Client: The target is the phage gp6-like head-tail connector protein from Mycobacteriaceae.

Target sequence: MSWQPPYAEPGELARFMGDAAATDNAELVLAIETASRSVDRICNRQFGKTETLETRYYTARFDRNRRRWIIDVDDFATVDGLIAETVGAQYDSEITGYLPAPVNAVLDGKVWTQLVVDPASSAVPDATEHGVRVTATWGWPAIPPTIKLATLIQASRLFSRRHAPFGVAGNPEVGQLRLLERLDPDVAISVRPFARVWGAV

Starting binder: MPPDRMTPEQRRRLRRRLRAAYDAGSLDATERFVADFLNDPDFQNPEAYELILAFALFAARRAAGEDDVTFEDLFQ

Predicted starting complex, target first:
Amino acid sequence: MSWQPPYAEPGELARFMGDAAATDNAELVLAIETASRSVDRICNRQFGKTETLETRYYTARFDRNRRRWIIDVDDFATVDGLIAETVGAQYDSEITGYLPAPVNAVLDGKVWTQLVVDPASSAVPDATEHGVRVTATWGWPAIPPTIKLATLIQASRLFSRRHAPFGVAGNPEVGQLRLLERLDPDVAISVRPFARVWGAV
Amino acid sequence: MPPDRMTPEQRRRLRRRLRAAYDAGSLDATERFVADFLNDPDFQNPEAYELILAFALFAARRAAGEDDVTFEDLFQ
Repeated sequence: MSWQPPYAEPGELARFMGDAAATDNAELVLAIETASRSVDRICNRQFGKTETLETRYYTARFDRNRRRWIIDVDDFATVDGLIAETVGAQYDSEITGYLPAPVNAVLDGKVWTQLVVDPASSAVPDATEHGVRVTATWGWPAIPPTIKLATLIQASRLFSRRHAPFGVAGNPEVGQLRLLERLDPDVAISVRPFARVWGAV
Repeated sequence: MPPDRMTPEQRRRLRRRLRAAYDAGSLDATERFVADFLNDPDFQNPEAYELILAFALFAARRAAGEDDVTFEDLFQ
């Protein structure tokens, strides 16, 4: 699985729409890719994963209400091989006192989005821009079922609009531009529980 | 080949699971419901997918404090 994979297979979309659609595989692939990336845009995240450990740089912030340094990071669901480090002018220091947050997210079938640093940790970050480096396997362990459903339905609608004789969907380029900018309203609402707001708010 | 409609027994099965997911009221329960029916060959049809999306939409609105759809409307 990649960082931004298709969230459904062409065969799944073909079965949803009936056997006749199976003869147009390139359009099925395009519809699914378009829908998948439109879901990412409205959710402000992706639902794939990295295959190996990757290092990413972040800026820590101090949460005055919790009195803790917070590192808002990309989605992750495992701490295996995770290393968090302050990036210093002369040397780096490992941050060993932290918890992934929200703490129960993985138990609830979601992902962690933060490292919350223990104030008693021997290394504590500061607000230096990109001053924290985190090595992890990033992303979701599996594509959420509602994300796959939303992708299939949106892709089927994109495909149908391209073949409609009298609508806006009679022009594939116009249909593609519209879908790249927005999902259908009901699909967009259905994925809202998976949307992410980055940073404080 | 799955039909383009649910049988009466399939609709009863969907209704039972939907009721359980509704009563649980959590995102996790919604995801399990969606997973169960996406992976079931009996429900690989447009009628089933529309109902499953309607429930996911309802669950999202409920989580946001909106509730414009009653449980019974999901089986029309």

Consultant: All structures and binding effects discussed here are computed predictions, not measurements.

Client: True or false: E31A+A60V makes the binder hold the target more weakly.

Consultant: True, predicted binding is far weaker. In the starting design, our baseline, Glu31 on binder helix 2 hydrogen-bonds to the side chain and backbone of target Thr146 and rests against Phe194. Ala60, on helix 3, lies against target Ile189 and Pro193. The candidate has no reliable bound arrangement. Alanine cannot make those hydrogen bonds and valine adds bulk, so either edit could be responsible.

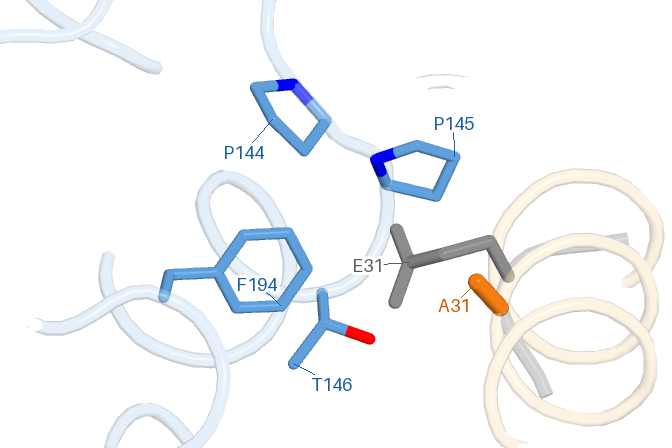
E31A overlaid on the baseline pose, with the old side chain gray, the new one orange, and target Pro145, Thr146 and Phe194 blue. In every panel, a dashed line is a polar contact in that particular model; some don't hold up in repeat predictions, and the text doesn't count them.

Client: Would E31P bind any differently from the baseline?

Consultant: Yes, much more weakly in the prediction, with no dependable placement on the target. Proline cannot reproduce glutamate's hydrogen bonds to target Thr146. It also lacks the backbone NH that helps hold a helix together, so it may distort helix 2.

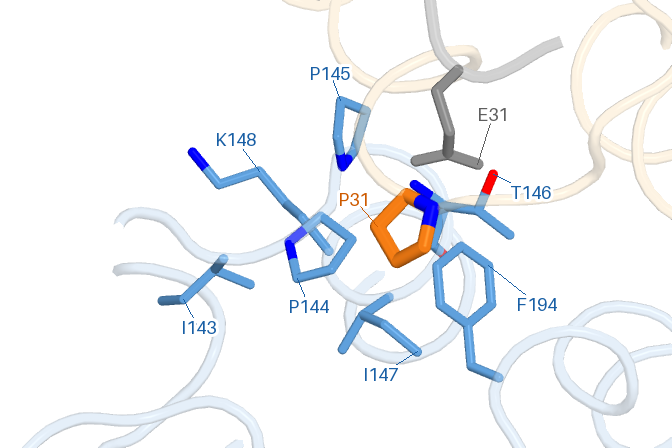
E31P laid onto the baseline pose, near target Pro145, Thr146 and Phe194.

Client: Classify A60F as affinity-enhancing, affinity-reducing or neutral.

Consultant: Strongly affinity-reducing, as computed. The methyl group of binder Ala60 fits against target Ile189 and Pro193, and an aromatic ring probably needs more room than they allow. That is an inference, since this candidate's position on the target is uncertain.

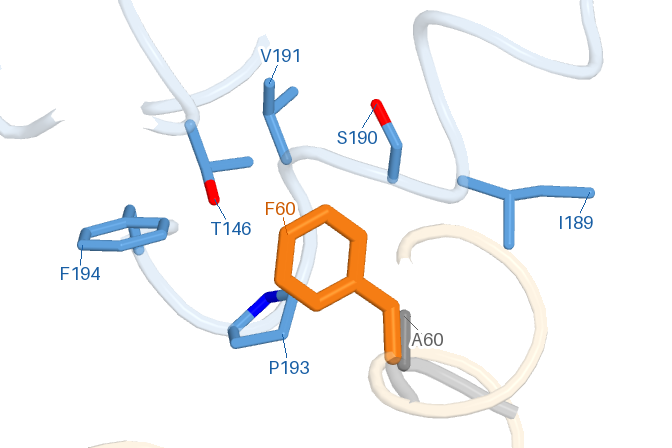
A60F superimposed on the baseline pose, beside target Ile189, Ser190 and Pro193.

Client: Can I order E31F without worrying about losing binding?

Consultant: No, binding is expected to drop sharply, and no convincing complex emerges. A ring might seem a good partner for target Phe194, but phenylalanine has no polar group to offer Thr146. Hydrophobic bulk apparently cannot replace the hydrogen bonds of binder Glu31.

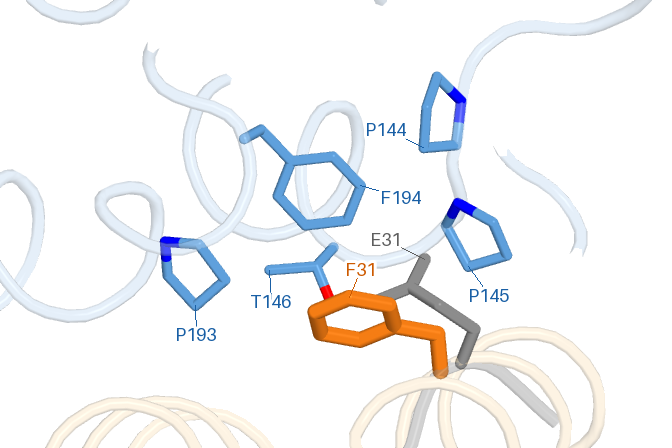
E31F overlaid on the baseline pose, with target Thr146, Pro193 and Phe194.

Client: Should L38P go into the affinity-maturation round?

Consultant: No, it severely undermines predicted binding. Leu38, on binder helix 2, nestles against target Pro145, Lys148 and Leu149. Proline would shorten that hydrophobic reach and could disturb the helix. Without a trustworthy pose, the two effects cannot be separated.

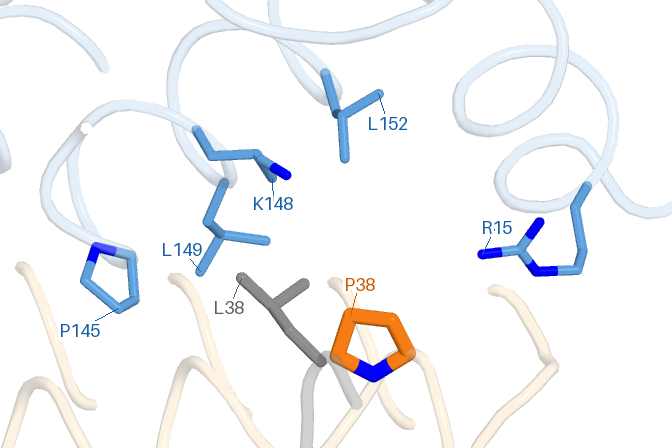
L38P with target Pro145, Lys148 and Leu149.

Client: True or false: A60L weakens binding.

Consultant: True, modelled binding falls steeply, and the binder has no well-defined docking position. Leucine suits target Ile189 and Pro193 chemically, so its size is the likelier problem, as with phenylalanine. The starting design remains the baseline.

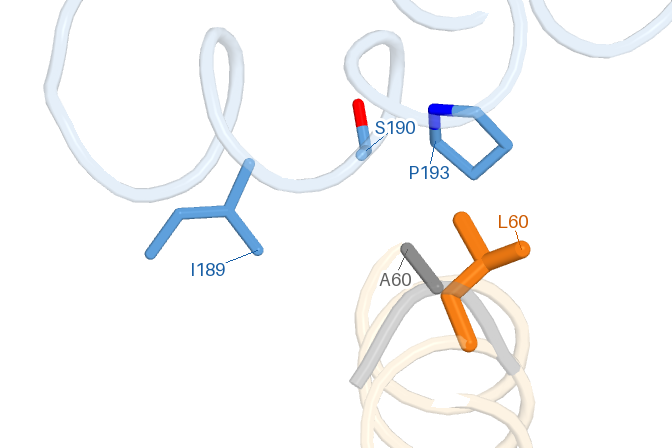
A60L beside target Ile189, Ser190 and Pro193.

Client: Would L57T change how well the binder holds on?

Consultant: Yes, it is predicted to bind far more strongly. Leu57, on binder helix 3, lies against target Asp186 and Ile189. Threonine keeps the Ile189 contact and hydrogen-bonds to the backbone of Asp186. Elsewhere, binder Asp28 gains a salt bridge to target Lys110. A shorter side chain may let the helices settle together more comfortably, with the hydroxyl a possible bonus. L57T joins the baseline.

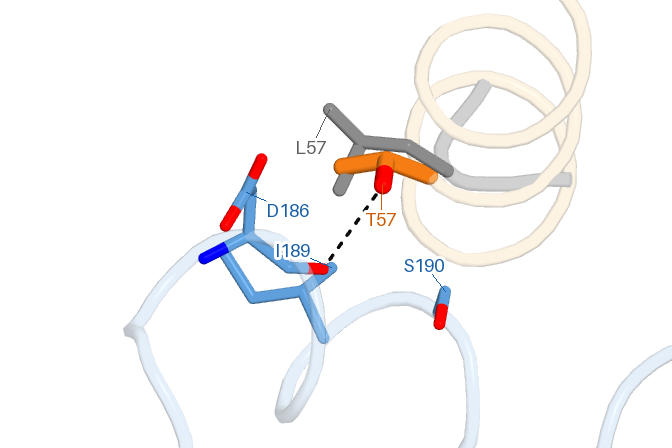
L57T with target Asp186, Ile189 and Ser190.

Client: Is E31Q affinity-enhancing, affinity-reducing or neutral?

Consultant: Neutral, by prediction. Glutamine preserves both hydrogen bonds to target Thr146 and the Phe194 contact, and also meets Pro145. Binder Leu27 shifts from target Pro193 to Lys110 and Phe194, and the salt bridge to Lys110 disappears. Set beside the other replacements, this suggests position 31 needs hydrogen bonding more than negative charge. The baseline keeps Glu31.

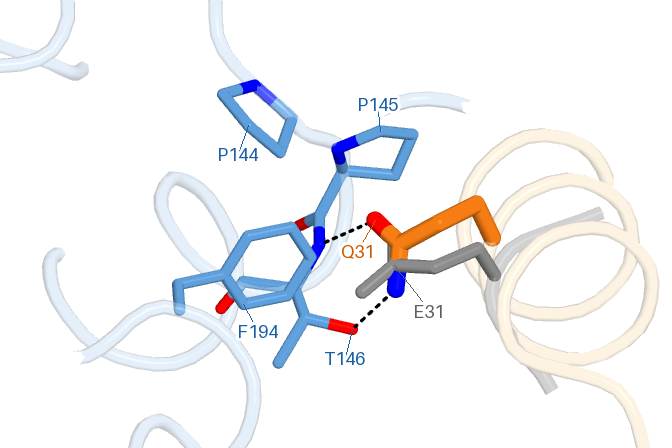
E31Q with target Pro145, Thr146 and Phe194.

Client: Can I order M1R+A60L without risking binding?

Consultant: No, expect a large drop in computed binding. Binder Met1, in a loop, only grazes target Gly18, and arginine finds no lasting partner. Leucine at 60 keeps target Pro193 but loses Ile189, and the salt bridge to Lys110 goes too. A60L is the likelier cause, since it is damaging by itself in the starting design.

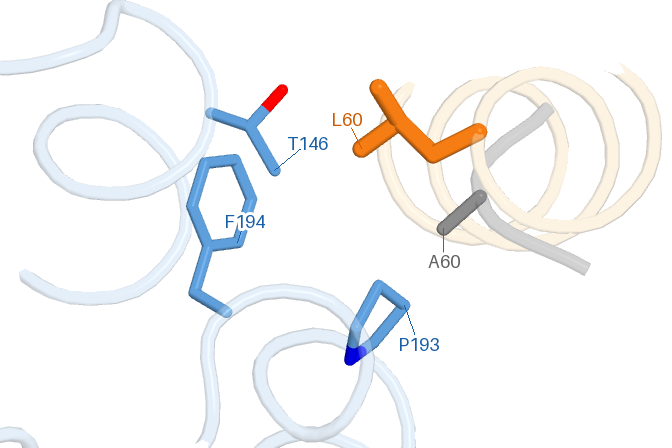
A60L near target Thr146, Pro193 and Phe194, with the baseline binder laid onto the candidate's pose.

Client: Should T57I+A60S go into affinity maturation?

Consultant: It's optional, as predicted binding is about the same. Binder Ile57 gives up threonine's hydrogen bond but touches target Asp186, Ile189 and Ser190. Binder Ser60 retains alanine's contacts and adds hydrogen bonds to target Arg192 and the backbone of Ile189. The salt bridge to Lys110 is lost.

Serine seems small enough for this spot. Isoleucine and threonine both branch next to the backbone, unlike leucine, so shape may matter at 57, although one edit could be offsetting the other. Neither is carried forward.

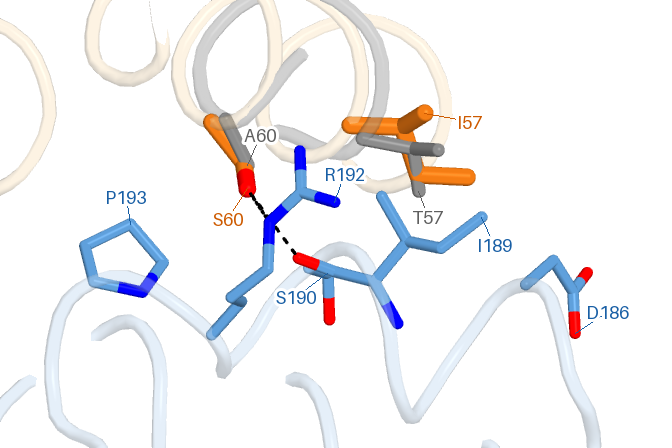
T57I+A60S with target Asp186, Ile189, Ser190, Arg192 and Pro193.

Client: True or false: L53T+R61I makes a weaker binder.

Consultant: True, it is predicted to be weaker. Both positions are on binder helix 3. Leu53 presses against target Ile153, whereas threonine only skims it and nearby residues such as Leu149 and Val187. Position 61 contacts target Ile189 with either side chain, and the salt bridge to Lys110 is absent. Lost hydrophobic packing at 53 is a plausible cause, but neither edit appears alone.

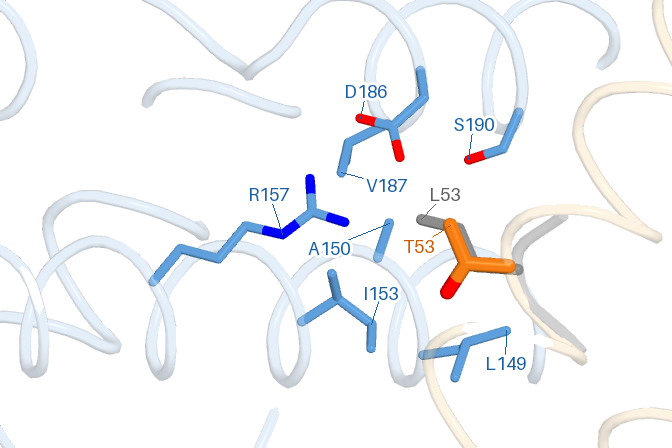
L53T among target Leu149, Ile153, Asp186, Val187 and Ser190.

Client: Would P46Y bind any differently from the baseline?

Consultant: No, essentially no differently in the model. Pro46, on binder helix 3, leans on target Phe16, and tyrosine does the same, while the salt bridge to Lys110 drops out. The larger ring finds no additional steady partner, and Pro46 stays.

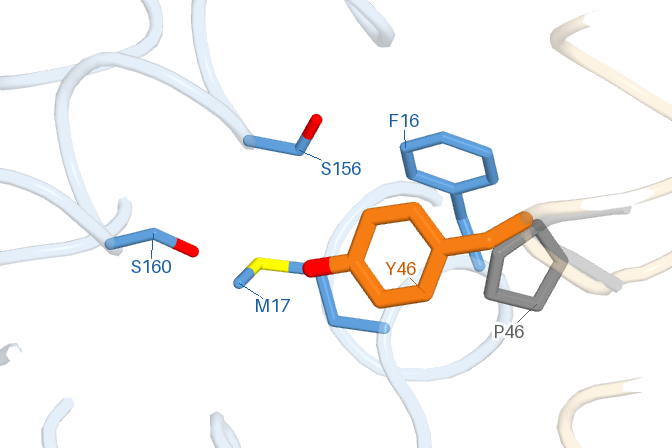
P46Y near target Phe16, Met17, Ser156 and Ser160.

Client: How would you classify M1G: enhancing, reducing or neutral?

Consultant: Neutral for predicted affinity. Glycine loses methionine's faint contact with target Gly18, and the other contacts are unchanged. The binder's first side chain appears to contribute little, and the baseline stands.

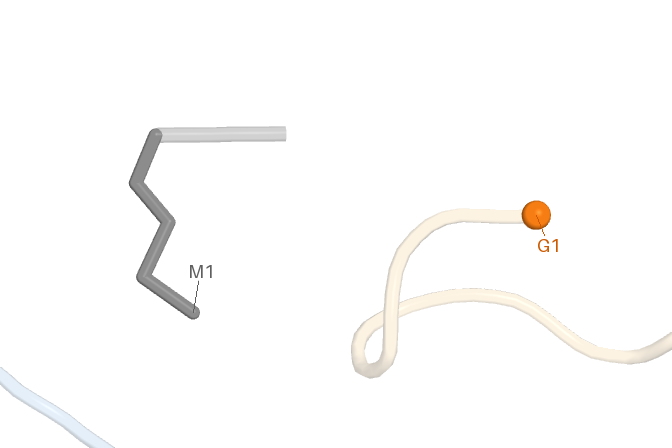
M1G with the baseline binder laid onto the candidate's pose and no target residue near enough to draw.

Client: Can I order V34I and count on keeping binding?

Consultant: As far as predictions go, yes, it should hold steady. Val34, on binder helix 2, sits against target Pro145 and Leu149, and isoleucine also reaches Thr146. Binder Glu31 and Leu53 gain packing on target Thr146 and Asp186 respectively, binder Leu27 trades target Pro193 for Phe194, and the salt bridge to Lys110 is lost. The reshuffling brings no net advantage, so Val34 stays.

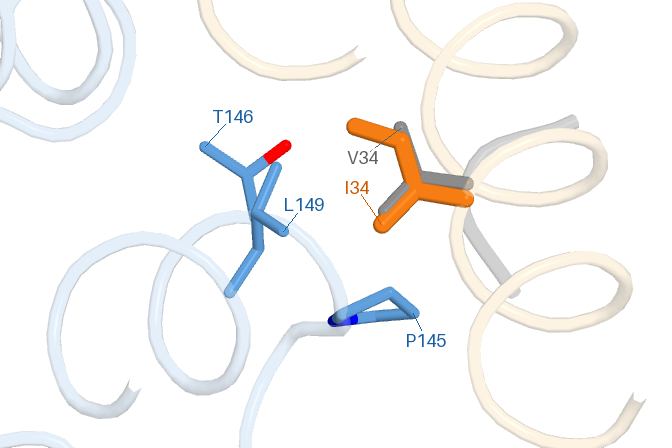
V34I with target Pro145, Thr146 and Leu149.

Client: Does I52V belong in the affinity-maturation round?

Consultant: Yes, it boosts predicted binding. Ile52, on binder helix 3, rests on target Leu149, which the shorter valine only brushes. Binder Glu31 gains packing against target Thr146, while the salt bridge to Lys110 disappears, so that bridge looks dispensable. Trimming the side chain may help its neighbours settle, but the contacts don't clearly explain the gain. The baseline now carries I52V+L57T.

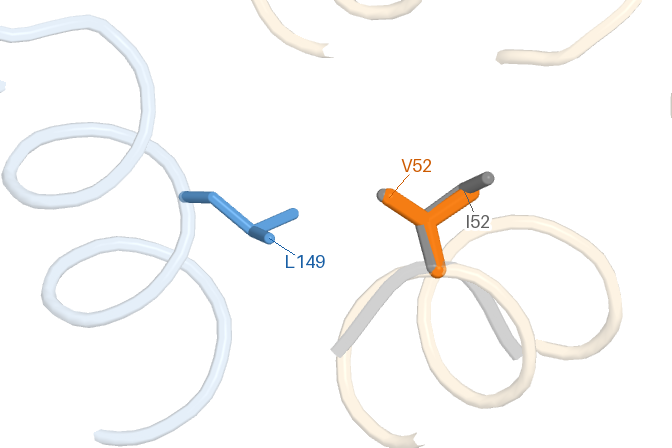
I52V beside target Leu149.

Client: True or false: V34M weakens binding.

Consultant: False, computed binding barely shifts. Methionine covers target Pro145 and Leu149 just as valine does. Binder Ala56 picks up target Ser190, while binder Arg61 comes near target Arg192, a potentially repulsive pairing. Position 34 seems to accept several hydrophobic shapes, and the baseline keeps valine.

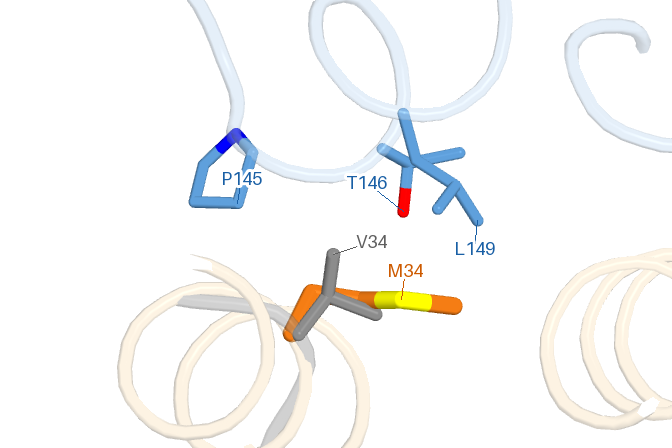
V34M with target Pro145, Thr146 and Leu149.

Client: Would Y22W+D28P bind differently from the baseline?

Consultant: Yes, more strongly, according to the prediction. Position 22, on binder helix 1, has no consistent target contact as tyrosine or tryptophan. On helix 2, Asp28 hardly reaches target Asp108, whereas proline sits against it. Binder Leu27, Gln44 and Ala56 also gain contacts with target Lys110, Arg15 and Ser190 respectively.

Proline removes a negative charge near Asp108 and may steady the early part of the helix, where it is usually tolerated. Tryptophan could act through the binder's own fold, however, so neither edit gets sole credit. Both enter the baseline.

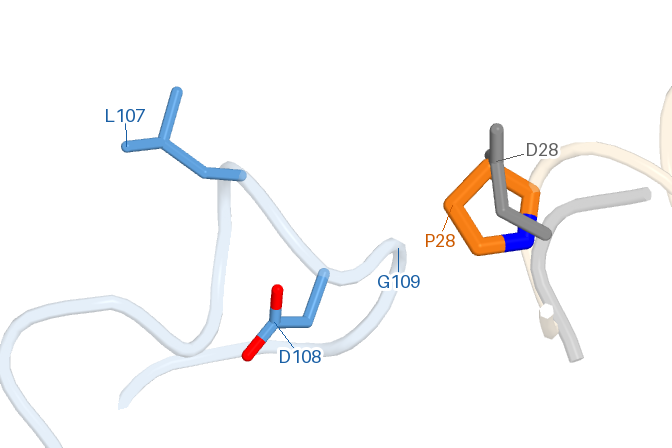
D28P with target Leu107, Asp108 and Gly109.

Client: Which design is best overall?

Consultant: The one carrying Y22W+D28P+I52V+L57T. It is predicted to bind far better than the start, and its interface is modelled with confidence.

Its sequence: MPPDRMTPEQRRRLRRRLRAAWDAGSLPATERFVADFLNDPDFQNPEAYELVLAFATFAARRAAGEDDVTFEDLFQ

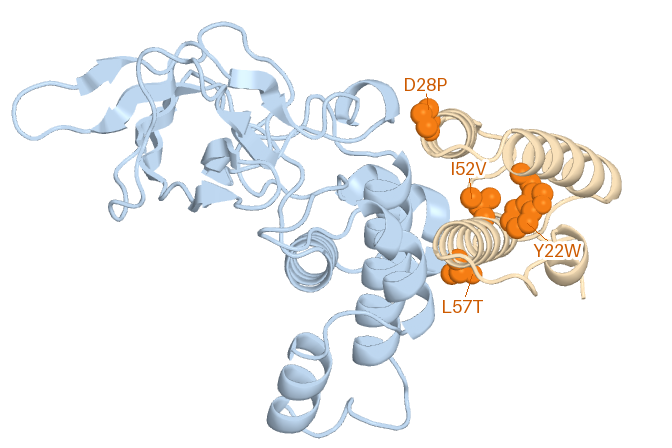
The whole final complex, with the target pale blue, the binder pale orange and side chains that differ from the start as orange spheres.

Client: So what does this target want from a binder?

Consultant: The predictions favor two helices presenting a mostly hydrophobic face with a polar anchor. On binder helix 2, that anchor is glutamate or glutamine at 31, hydrogen-bonded to target Thr146. Leucine at 38 and valine, isoleucine or methionine at 34 cover target Pro145 and Leu149. Proline at 28, facing target Asp108, is favored in combination with tryptophan at 22.

On helix 3, they favor compact side chains: valine at 52, threonine at 57 and alanine at 60, with isoleucine at 57 plus serine at 60 a comparable pair. In the final model, binder Thr57 lies against target Asp186, Ile189 and Ser190 without its earlier hydrogen bond, so fit may matter more than that bond. Binder Leu53 looks worth keeping against target Ile153. Binder Tyr49 spans target Phe16, Leu149, Leu152 and Ile153, and binder Glu50 forms a salt bridge with target Arg157, though no candidate tests either.

The predictions argue against bulky residues at 60, side chains that cannot hydrogen-bond at 31, proline at 38, a return to leucine at 57, and the L53T+R61I pair.